A protein surface that mixes positive charges with aromatic rings and exposed backbone poses a chemical problem: a binder must cover the nonpolar parts while replacing the hydrogen bonds that the polar parts make with water. Our example is a largely helical site on the ECF RNA polymerase sigma factor SigL from Planctomycetota, paired with a 79-residue minibinder.

Target sequence: MTSTEFIQLLTSSQCRIYAYILSLTFDPDQAEDVLQQTNALLWEKADQFQPDTNFIAWSFRIAYFQVLAHRKTLQRERLIFDDEALQRIAETSKDCDDTFEARQRLLRECLEKLTDRHREFIRRRYQLGATLEKIALDTGTSVNAVKQLLFRARNALYRCVHALPDSEAAI

Starting binder: SMKDVLLGEIDQMIMMADIYLASGILDEEGKKEFRSLRKMLIEAKKKIEKLDAEEDAQKIDDIFNEVMDEYNRLRGKHL

A model of the two together, with the target as the first chain:
Amino acid sequence: MTSTEFIQLLTSSQCRIYAYILSLTFDPDQAEDVLQQTNALLWEKADQFQPDTNFIAWSFRIAYFQVLAHRKTLQRERLIFDDEALQRIAETSKDCDDTFEARQRLLRECLEKLTDRHREFIRRRYQLGATLEKIALDTGTSVNAVKQLLFRARNALYRCVHALPDSEAAI
Amino acid sequence: SMKDVLLGEIDQMIMMADIYLASGILDEEGKKEFRSLRKMLIEAKKKIEKLDAEEDAQKIDDIFNEVMDEYNRLRGKHL
Repeated sequence: MTSTEFIQLLTSSQCRIYAYILSLTFDPDQAEDVLQQTNALLWEKADQFQPDTNFIAWSFRIAYFQVLAHRKTLQRERLIFDDEALQRIAETSKDCDDTFEARQRLLRECLEKLTDRHREFIRRRYQLGATLEKIALDTGTSVNAVKQLLFRARNALYRCVHALPDSEAAI
Repeated sequence: SMKDVLLGEIDQMIMMADIYLASGILDEEGKKEFRSLRKMLIEAKKKIEKLDAEEDAQKIDDIFNEVMDEYNRLRGKHL
């Protein structure tokens, strides 16, 4: 594969790679940092890409490990992906469109509009990957309270992103 | 809908489980547990698909939290 062909694949995939990283970090600023790190590594490893295989699946594999590296998690190991797993990975990707940057800005704004408590629980659940029990323990609350708070936080974020009325005030 | 959002998140967890299973970073216990998790995620997806997004919103959330808890627990244990 020529460098020009690789650049075209990488460029056309940027929105999907970013959306994937954002789904793992739940933080647009961190997602941008990880995307830049992922792009650098994809370039470095371009000669390892097999042109008859799924570029998106290969990119997501590398992006995942850059998320781990960004969080200072413990392991970078060689990965052996079989074709079935790579194809499943490709099938779960989401397309991005011309509104990609606007949606990222909106998500950042909506995260900032959450209460400090909603935002912290979203961070623990999604960015830190904590169980409900772990969150309850670390924040001195009950598991049921964590469930209810996350339910409200997810709905508040959803309504903000979709410009819907806040119906929680009715309760 | 929030149902569609949560179904998409389950799809992401399935994909990540497949990455871990293919990656060579898991020992035999980890492979066994992530295969079990993958089955659990698929079943949760099937259950949620049958539910109404508005009438069953709390039940959908409960099913999602159960599988996300296990997903997060196994990541913390093996990764």

All structures and binding effects here are computed, and none has been tested by experiment. Mutations are always in the binder, and each variant is compared with the baseline, the best design so far.

## Variant 1: Met68Phe

Met68, in binder helix 3, rests against target Arg125 and Tyr126. Relative to the baseline, Met68Phe makes the predicted interaction weaker. The variant has no reliable pose, but a rigid ring may fit here less well than flexible methionine.

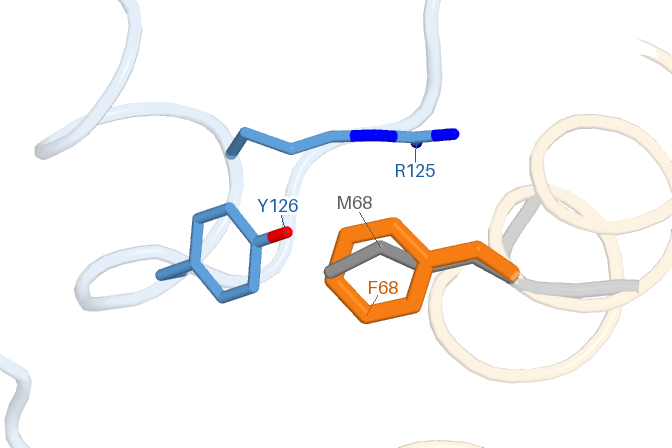
Met68Phe is overlaid on the earlier pose beside target Arg125 and Tyr126, with the old side chain gray, the new one orange and target residues blue. Each close-up shows one of several predicted models, with close polar atoms joined by dashes; a bond that most other predictions lack is treated as absent in the text.

## Variant 2: Asp18Ser, Asp69Glu

Binder Asp18 has no steady partner, whereas Asp69 forms a salt bridge with target Arg125, touches Thr131 and Leu132, and hydrogen-bonds to the Leu132 backbone. Due to these mutations, the modelled interaction is undermined. The new contacts are uncertain. Glutamate keeps the charge but may overshoot the backbone, although Asp18Ser could also contribute.

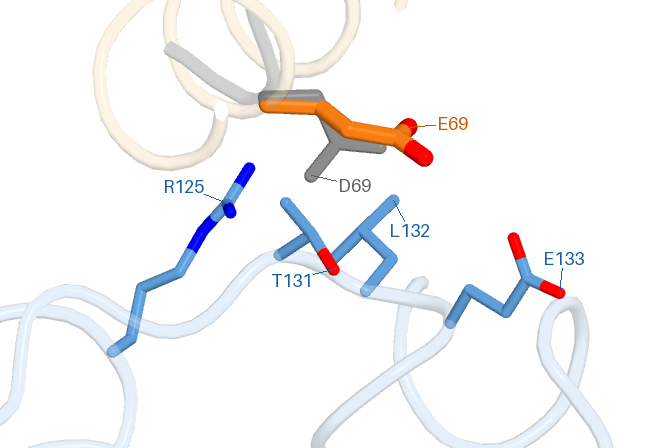
Asp69Glu is overlaid near target Arg125, Thr131 and Leu132.

## Variant 3: Asp61Ala

Asp61, in helix 3, lies against target Phe151 and pairs with the charge of Arg154. Should Asp61Ala be adopted, the target is expected to be held more weakly. No dependable pose emerges; alanine plausibly lacks the reach and polarity to engage both partners.

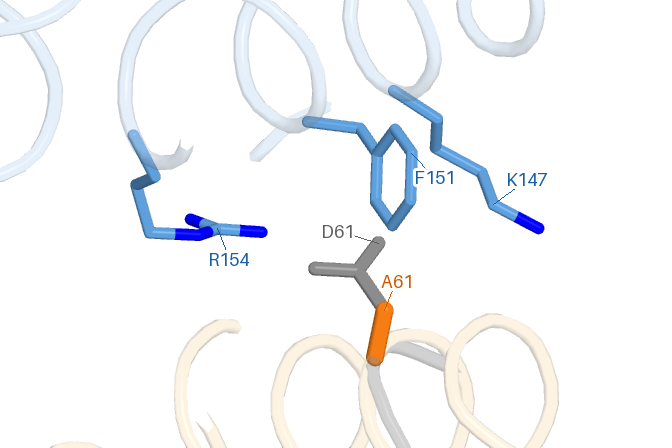
Asp61Ala is overlaid near target Lys147, Phe151 and Arg154.

## Variant 4: Ser23Tyr, Asp61Trp, Asn65Asp

Binder Ser23 makes no lasting contact, and Asp61 meets target Phe151 and Arg154. Binder Asn65 hydrogen-bonds to target Arg125 and Arg154 and touches Leu132. This variant's predicted affinity sinks below the baseline. Its placement is unresolved. Tryptophan may crowd the interface, but the three effects cannot be separated.

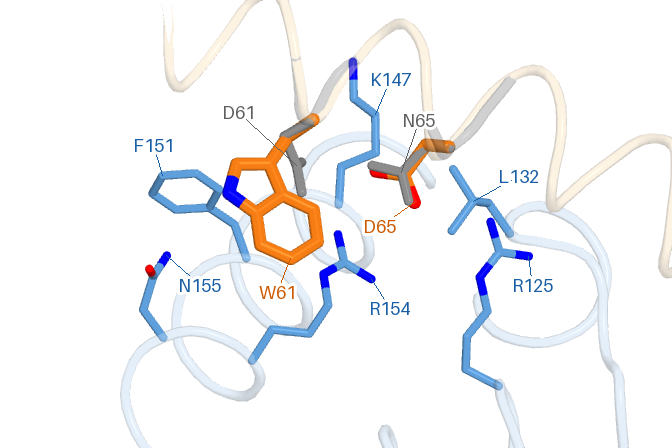
Asn65Asp and Asp61Trp are overlaid near target Arg125, Leu132, Phe151 and Arg154.

## Variant 5: Gln58Met, Asn65Asp

Binder Gln58 only grazes target Gln148 and Phe151, while Asn65 bridges the two target arginines. Relative to the baseline, the pair makes the computed interaction stronger, and both mutations are carried forward.

Met58 now packs against target Phe151, and Asp65 forms salt bridges with Arg125 and Arg154. Elsewhere, binder Phe64 gains contact with target Arg154, and binder Met2 loses target Asn155. Aspartate adds a complementary charge with little change of shape, and methionine offers the ring a nonpolar surface, so either could explain the gain. Asn65Asp also appears in variant 4: a losing combination does not condemn each member.

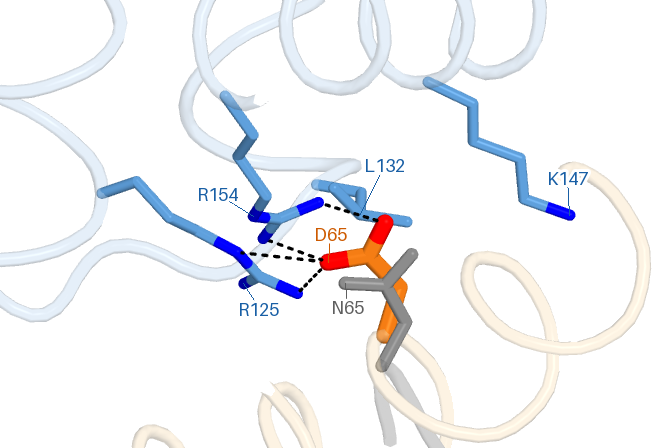
Asn65Asp is shown with target Arg125, Leu132, Lys147 and Arg154.

## Variant 6: Ala57Lys, Asp65Ile, Asn72Thr

Binder Ala57 touches target Phe151, Asp65 pairs with both arginines, and Asn72 hydrogen-bonds to the target backbone at Arg125, Gly129 and Ala130. Due to these mutations, the predicted interaction is severely undermined. The geometry is uncertain, but isoleucine cannot form salt bridges, threonine may fall short of the backbone, and lysine brings positive charge toward a positive surface.

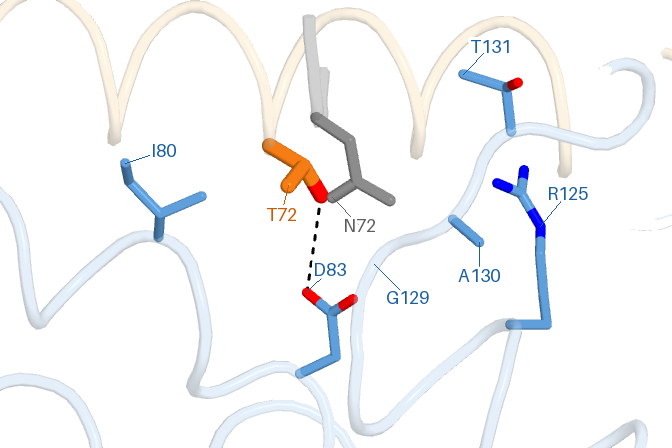
Asn72Thr is shown with target Arg125, Gly129, Ala130 and Thr131.

## Variant 7: Ile19Leu

Ile19, in helix 1, contacts target Tyr20, Phe81 and Ile89. Should Ile19Leu be adopted, the target is predicted to be held about equally tightly, so the baseline keeps isoleucine. Leucine finds no steady partner, which suggests that those contacts contribute little.

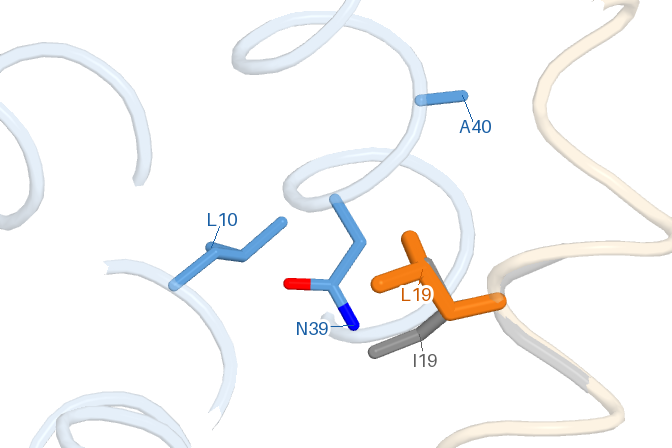
Ile19Leu is shown near target Leu10, Asn39 and Ala40, with the old binder overlaid on the new pose.

## Variant 8: Asp61Gln

Binder Asp61 still touches target Phe151 and forms a salt bridge with Arg154. The Asp61Gln variant's modelled affinity rises above the baseline, and the mutation is kept.

Gln61 packs against both residues and hydrogen-bonds to target Arg154 and to the backbone of Lys147 and Phe151. Binder Asn72 loses its bond to the target Arg125 backbone. The longer, neutral amide can both donate and accept hydrogen bonds, which apparently outweighs the lost salt bridge.

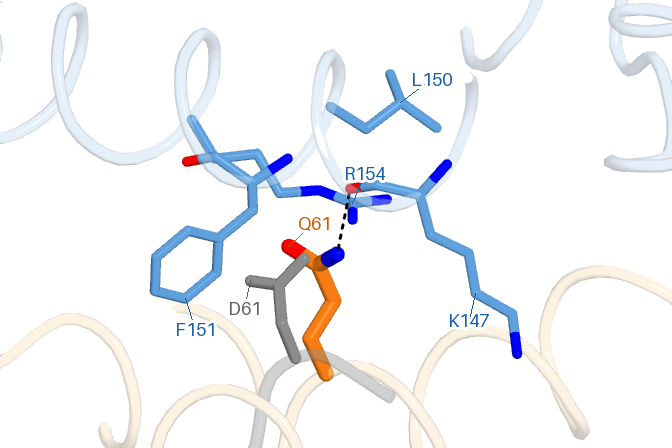
Asp61Gln is shown with target Lys147, Leu150, Phe151 and Arg154.

## Variant 9: Glu9Ser, Met13Arg, Ile19Val

In helix 1, Glu9 touches and hydrogen-bonds to target Tyr126, Met13 has no regular partner, and Ile19 now meets target Tyr64. Relative to the baseline, these mutations make the predicted interaction weaker.

The binder shifts: Ser9 and Val19 make no stable contact, Arg13 merely brushes target Tyr126, and Gln61 loses its bond to the target Phe151 backbone. Losing the glutamate's hold on Tyr126 is one plausible cause.

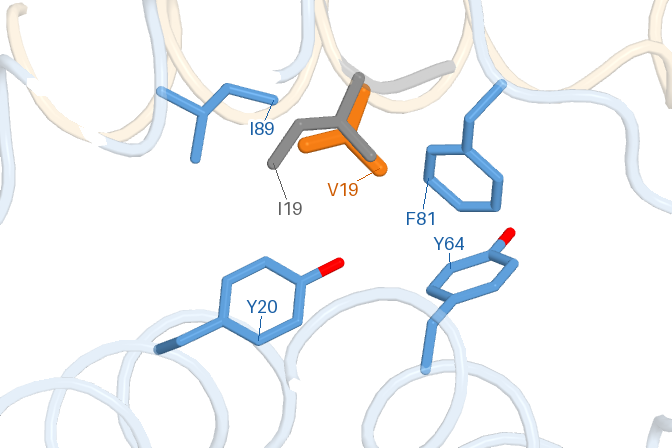
Ile19Val is shown with target Tyr20, Tyr64, Phe81 and Ile89, with the old binder overlaid on the new pose.

## Variant 10: Met58Gly, Phe64Tyr

Binder Met58 covers target Phe151, and Phe64 leans on target Arg154. Due to this pair, the computed interaction is greatly undermined, and no trustworthy pose remains. Glycine removes a packing side chain and may loosen helix 3, while tyrosine's hydroxyl may be hard to accommodate.

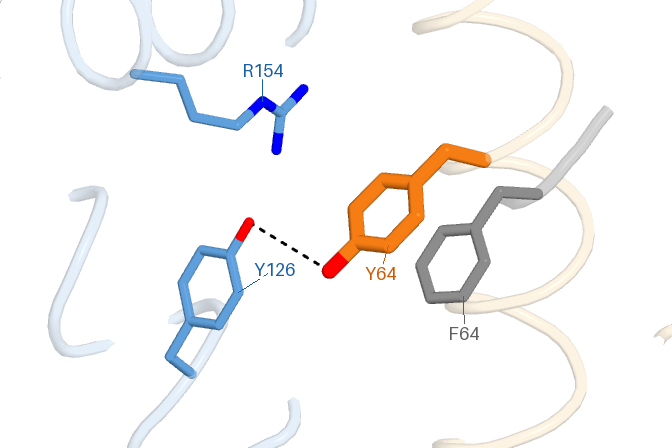
Phe64Tyr is shown with target Tyr126 and Arg154.

## Variant 11: Gln12Arg, Ser23Asn, Met68Arg

Binder Gln12 skims target Ser23, the binder's own Ser23 has no steady contact, and Met68 lies on target Arg125 and Tyr126. Should these mutations be adopted, the target is expected to be held far more weakly. With no reliable pose and three changes, repulsion between binder Arg68 and target Arg125 is only a candidate explanation.

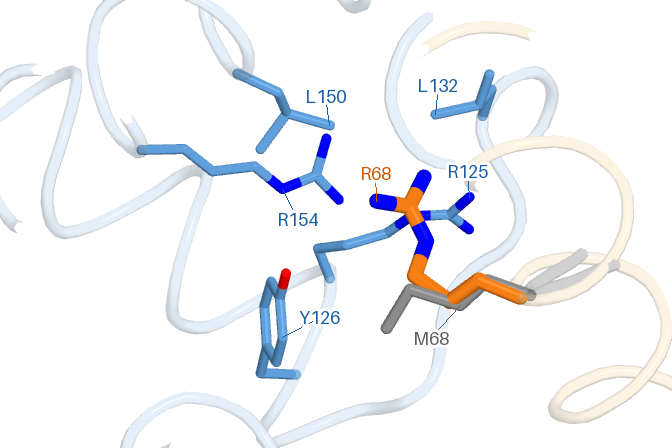
Met68Arg is overlaid near target Arg125, Tyr126 and Arg154.

## Variant 12: Asp69Trp

Binder Asp69 engages target Arg125, Thr131 and Leu132. The Asp69Trp variant's predicted affinity sinks far below the baseline. Its contacts cannot be assigned, but tryptophan gives up the salt bridge and probably puts too much bulk where a small carboxylate meets the backbone.

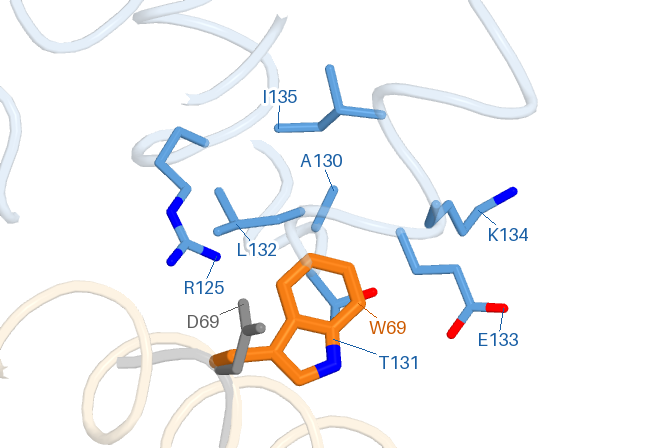
Asp69Trp is overlaid near target Arg125 and residues Ala130 through Ile135.

## Variant 13: Gln61Met, Asp65Gln, Tyr71Trp

Binder Gln61 bonds to target Arg154 and nearby backbone, Asp65 pairs with both arginines, and Tyr71 has no consistent partner. Relative to the baseline, these mutations make the modelled interaction much weaker. The pose is unresolved; losing the amide at 61 together with the charge at 65 probably dismantles much of the polar network.

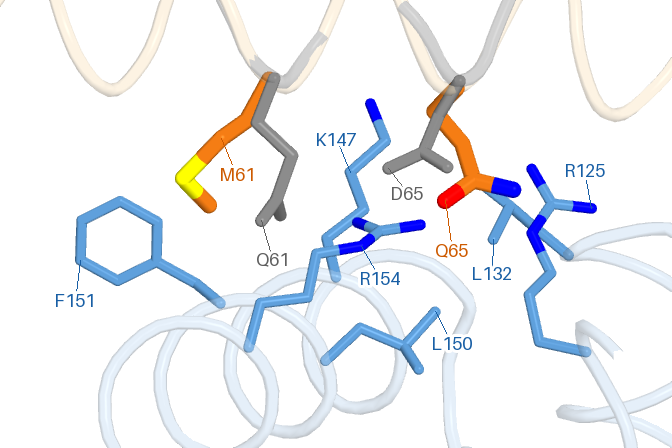
Gln61Met and Asp65Gln are overlaid near target Arg125, Lys147, Phe151 and Arg154.

## Variant 14: Ile14Tyr, Ile19Met, Leu79Arg

Binder Ile14, in helix 1, and the terminal Leu79 lack steady contacts, while Ile19 touches target Tyr64. Due to these mutations, the predicted interaction is reinforced, and all three enter the baseline.

The pose shifts. Met19 settles against target Leu10, Arg79 grazes target Thr4, and Tyr14 has no stable partner. Binder Asn72 trades a bond to the target backbone at Gly129 for one at Arg125, and binder Arg75 is no longer close to target Arg71. New packing or reduced repulsion may help, but no single mutation can be credited.

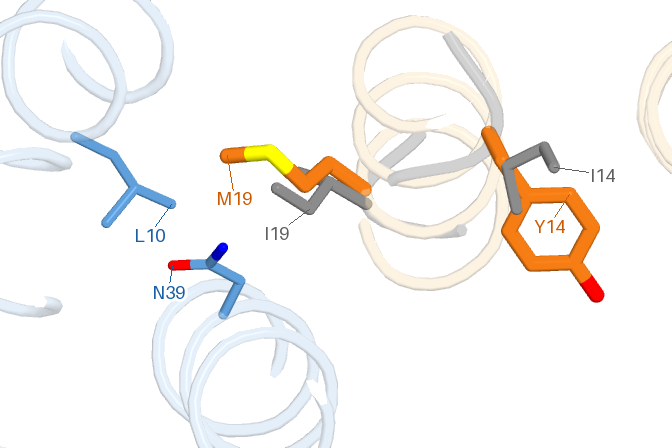
Ile19Met and Ile14Tyr are shown with target Leu10 and Asn39, with the old binder overlaid on the new pose.

## Variant 15: Phe64Ile

Phe64, in helix 3, rests on target Arg154. Should Phe64Ile be adopted, the target is predicted to be held more weakly. Isoleucine loses that contact, the binder moves, and Asn72 releases the target Arg125 backbone. A broad ring probably reaches the arginine where a shorter, branched chain cannot.

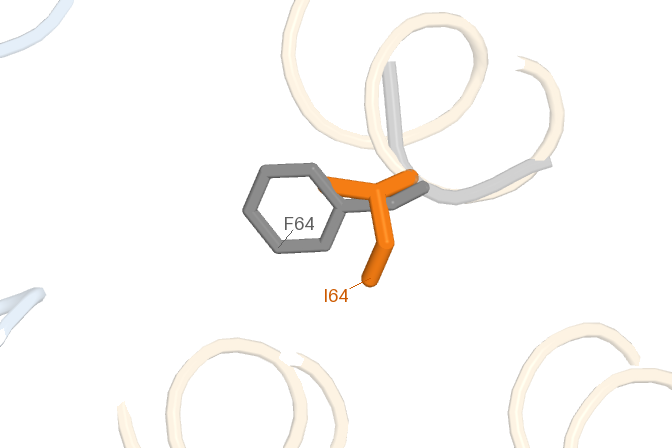
Phe64Ile is shown with the old binder overlaid on the new pose and no target residue close enough to draw.

## Variant 16: Ser1Trp, Met68Asp

Binder Ser1 hydrogen-bonds through its backbone to target Tyr158, and Met68 covers target Arg125 and Tyr126. This variant's computed affinity sinks far below the baseline. No dependable pose is found. Aspartate probably cannot replace methionine's nonpolar packing, even beside an arginine, although Ser1Trp may share responsibility.

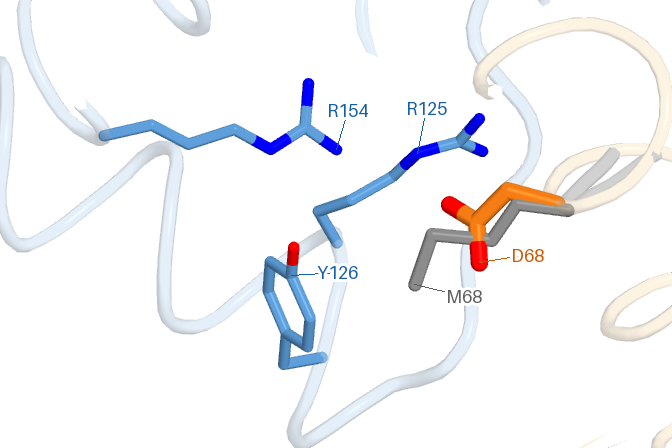
Met68Asp is overlaid near target Arg125, Tyr126 and Arg154.

## What the target wants

The best design is variant 14, predicted to bind far better than the start. It carries Ile14Tyr, Ile19Met, Gln58Met, Asp61Gln, Asn65Asp and Leu79Arg.

Final binder: SMKDVLLGEIDQMYMMADMYLASGILDEEGKKEFRSLRKMLIEAKKKIEKLDAEEDAMKIQDIFDEVMDEYNRLRGKHR

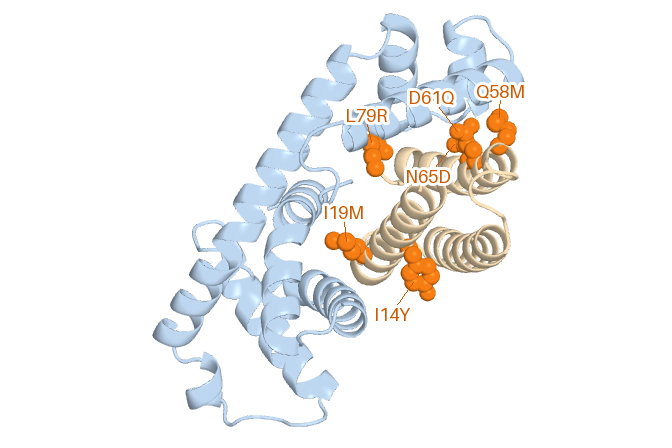
The final complex shows the target in pale blue and the binder in pale orange, with side chains that differ from the start as orange spheres.

The predictions favor an interface carried by binder helix 3. Its polar core has short carboxylates at 65, between target Arg125 and Arg154, and at 69, between Arg125 and the Leu132 backbone. Neutral amides, binder Gln61 and Asn72, bond to the target backbone on either side. Around this core the models favor nonpolar packing: Met58 on target Phe151, Phe64 on target Arg154, and flexible Met68 on target Arg125 and Tyr126. Single mutations support the choices at 61, 64, 68 and 69; the others rest on combinations.

In helix 1, the favored designs keep Glu9 against target Tyr126, while position 19 changes partners and seems to accept several nonpolar side chains.

The predictions disfavor alanine at 61, isoleucine at 64, and aromatic rings at 68 or 69. Less directly, they warn against a charge at 68, glycine at 58, a longer acid at 69, and removing the carboxylate at 65. On this positively charged site, negative charge appears to pay only where the side chain's length and shape also fit.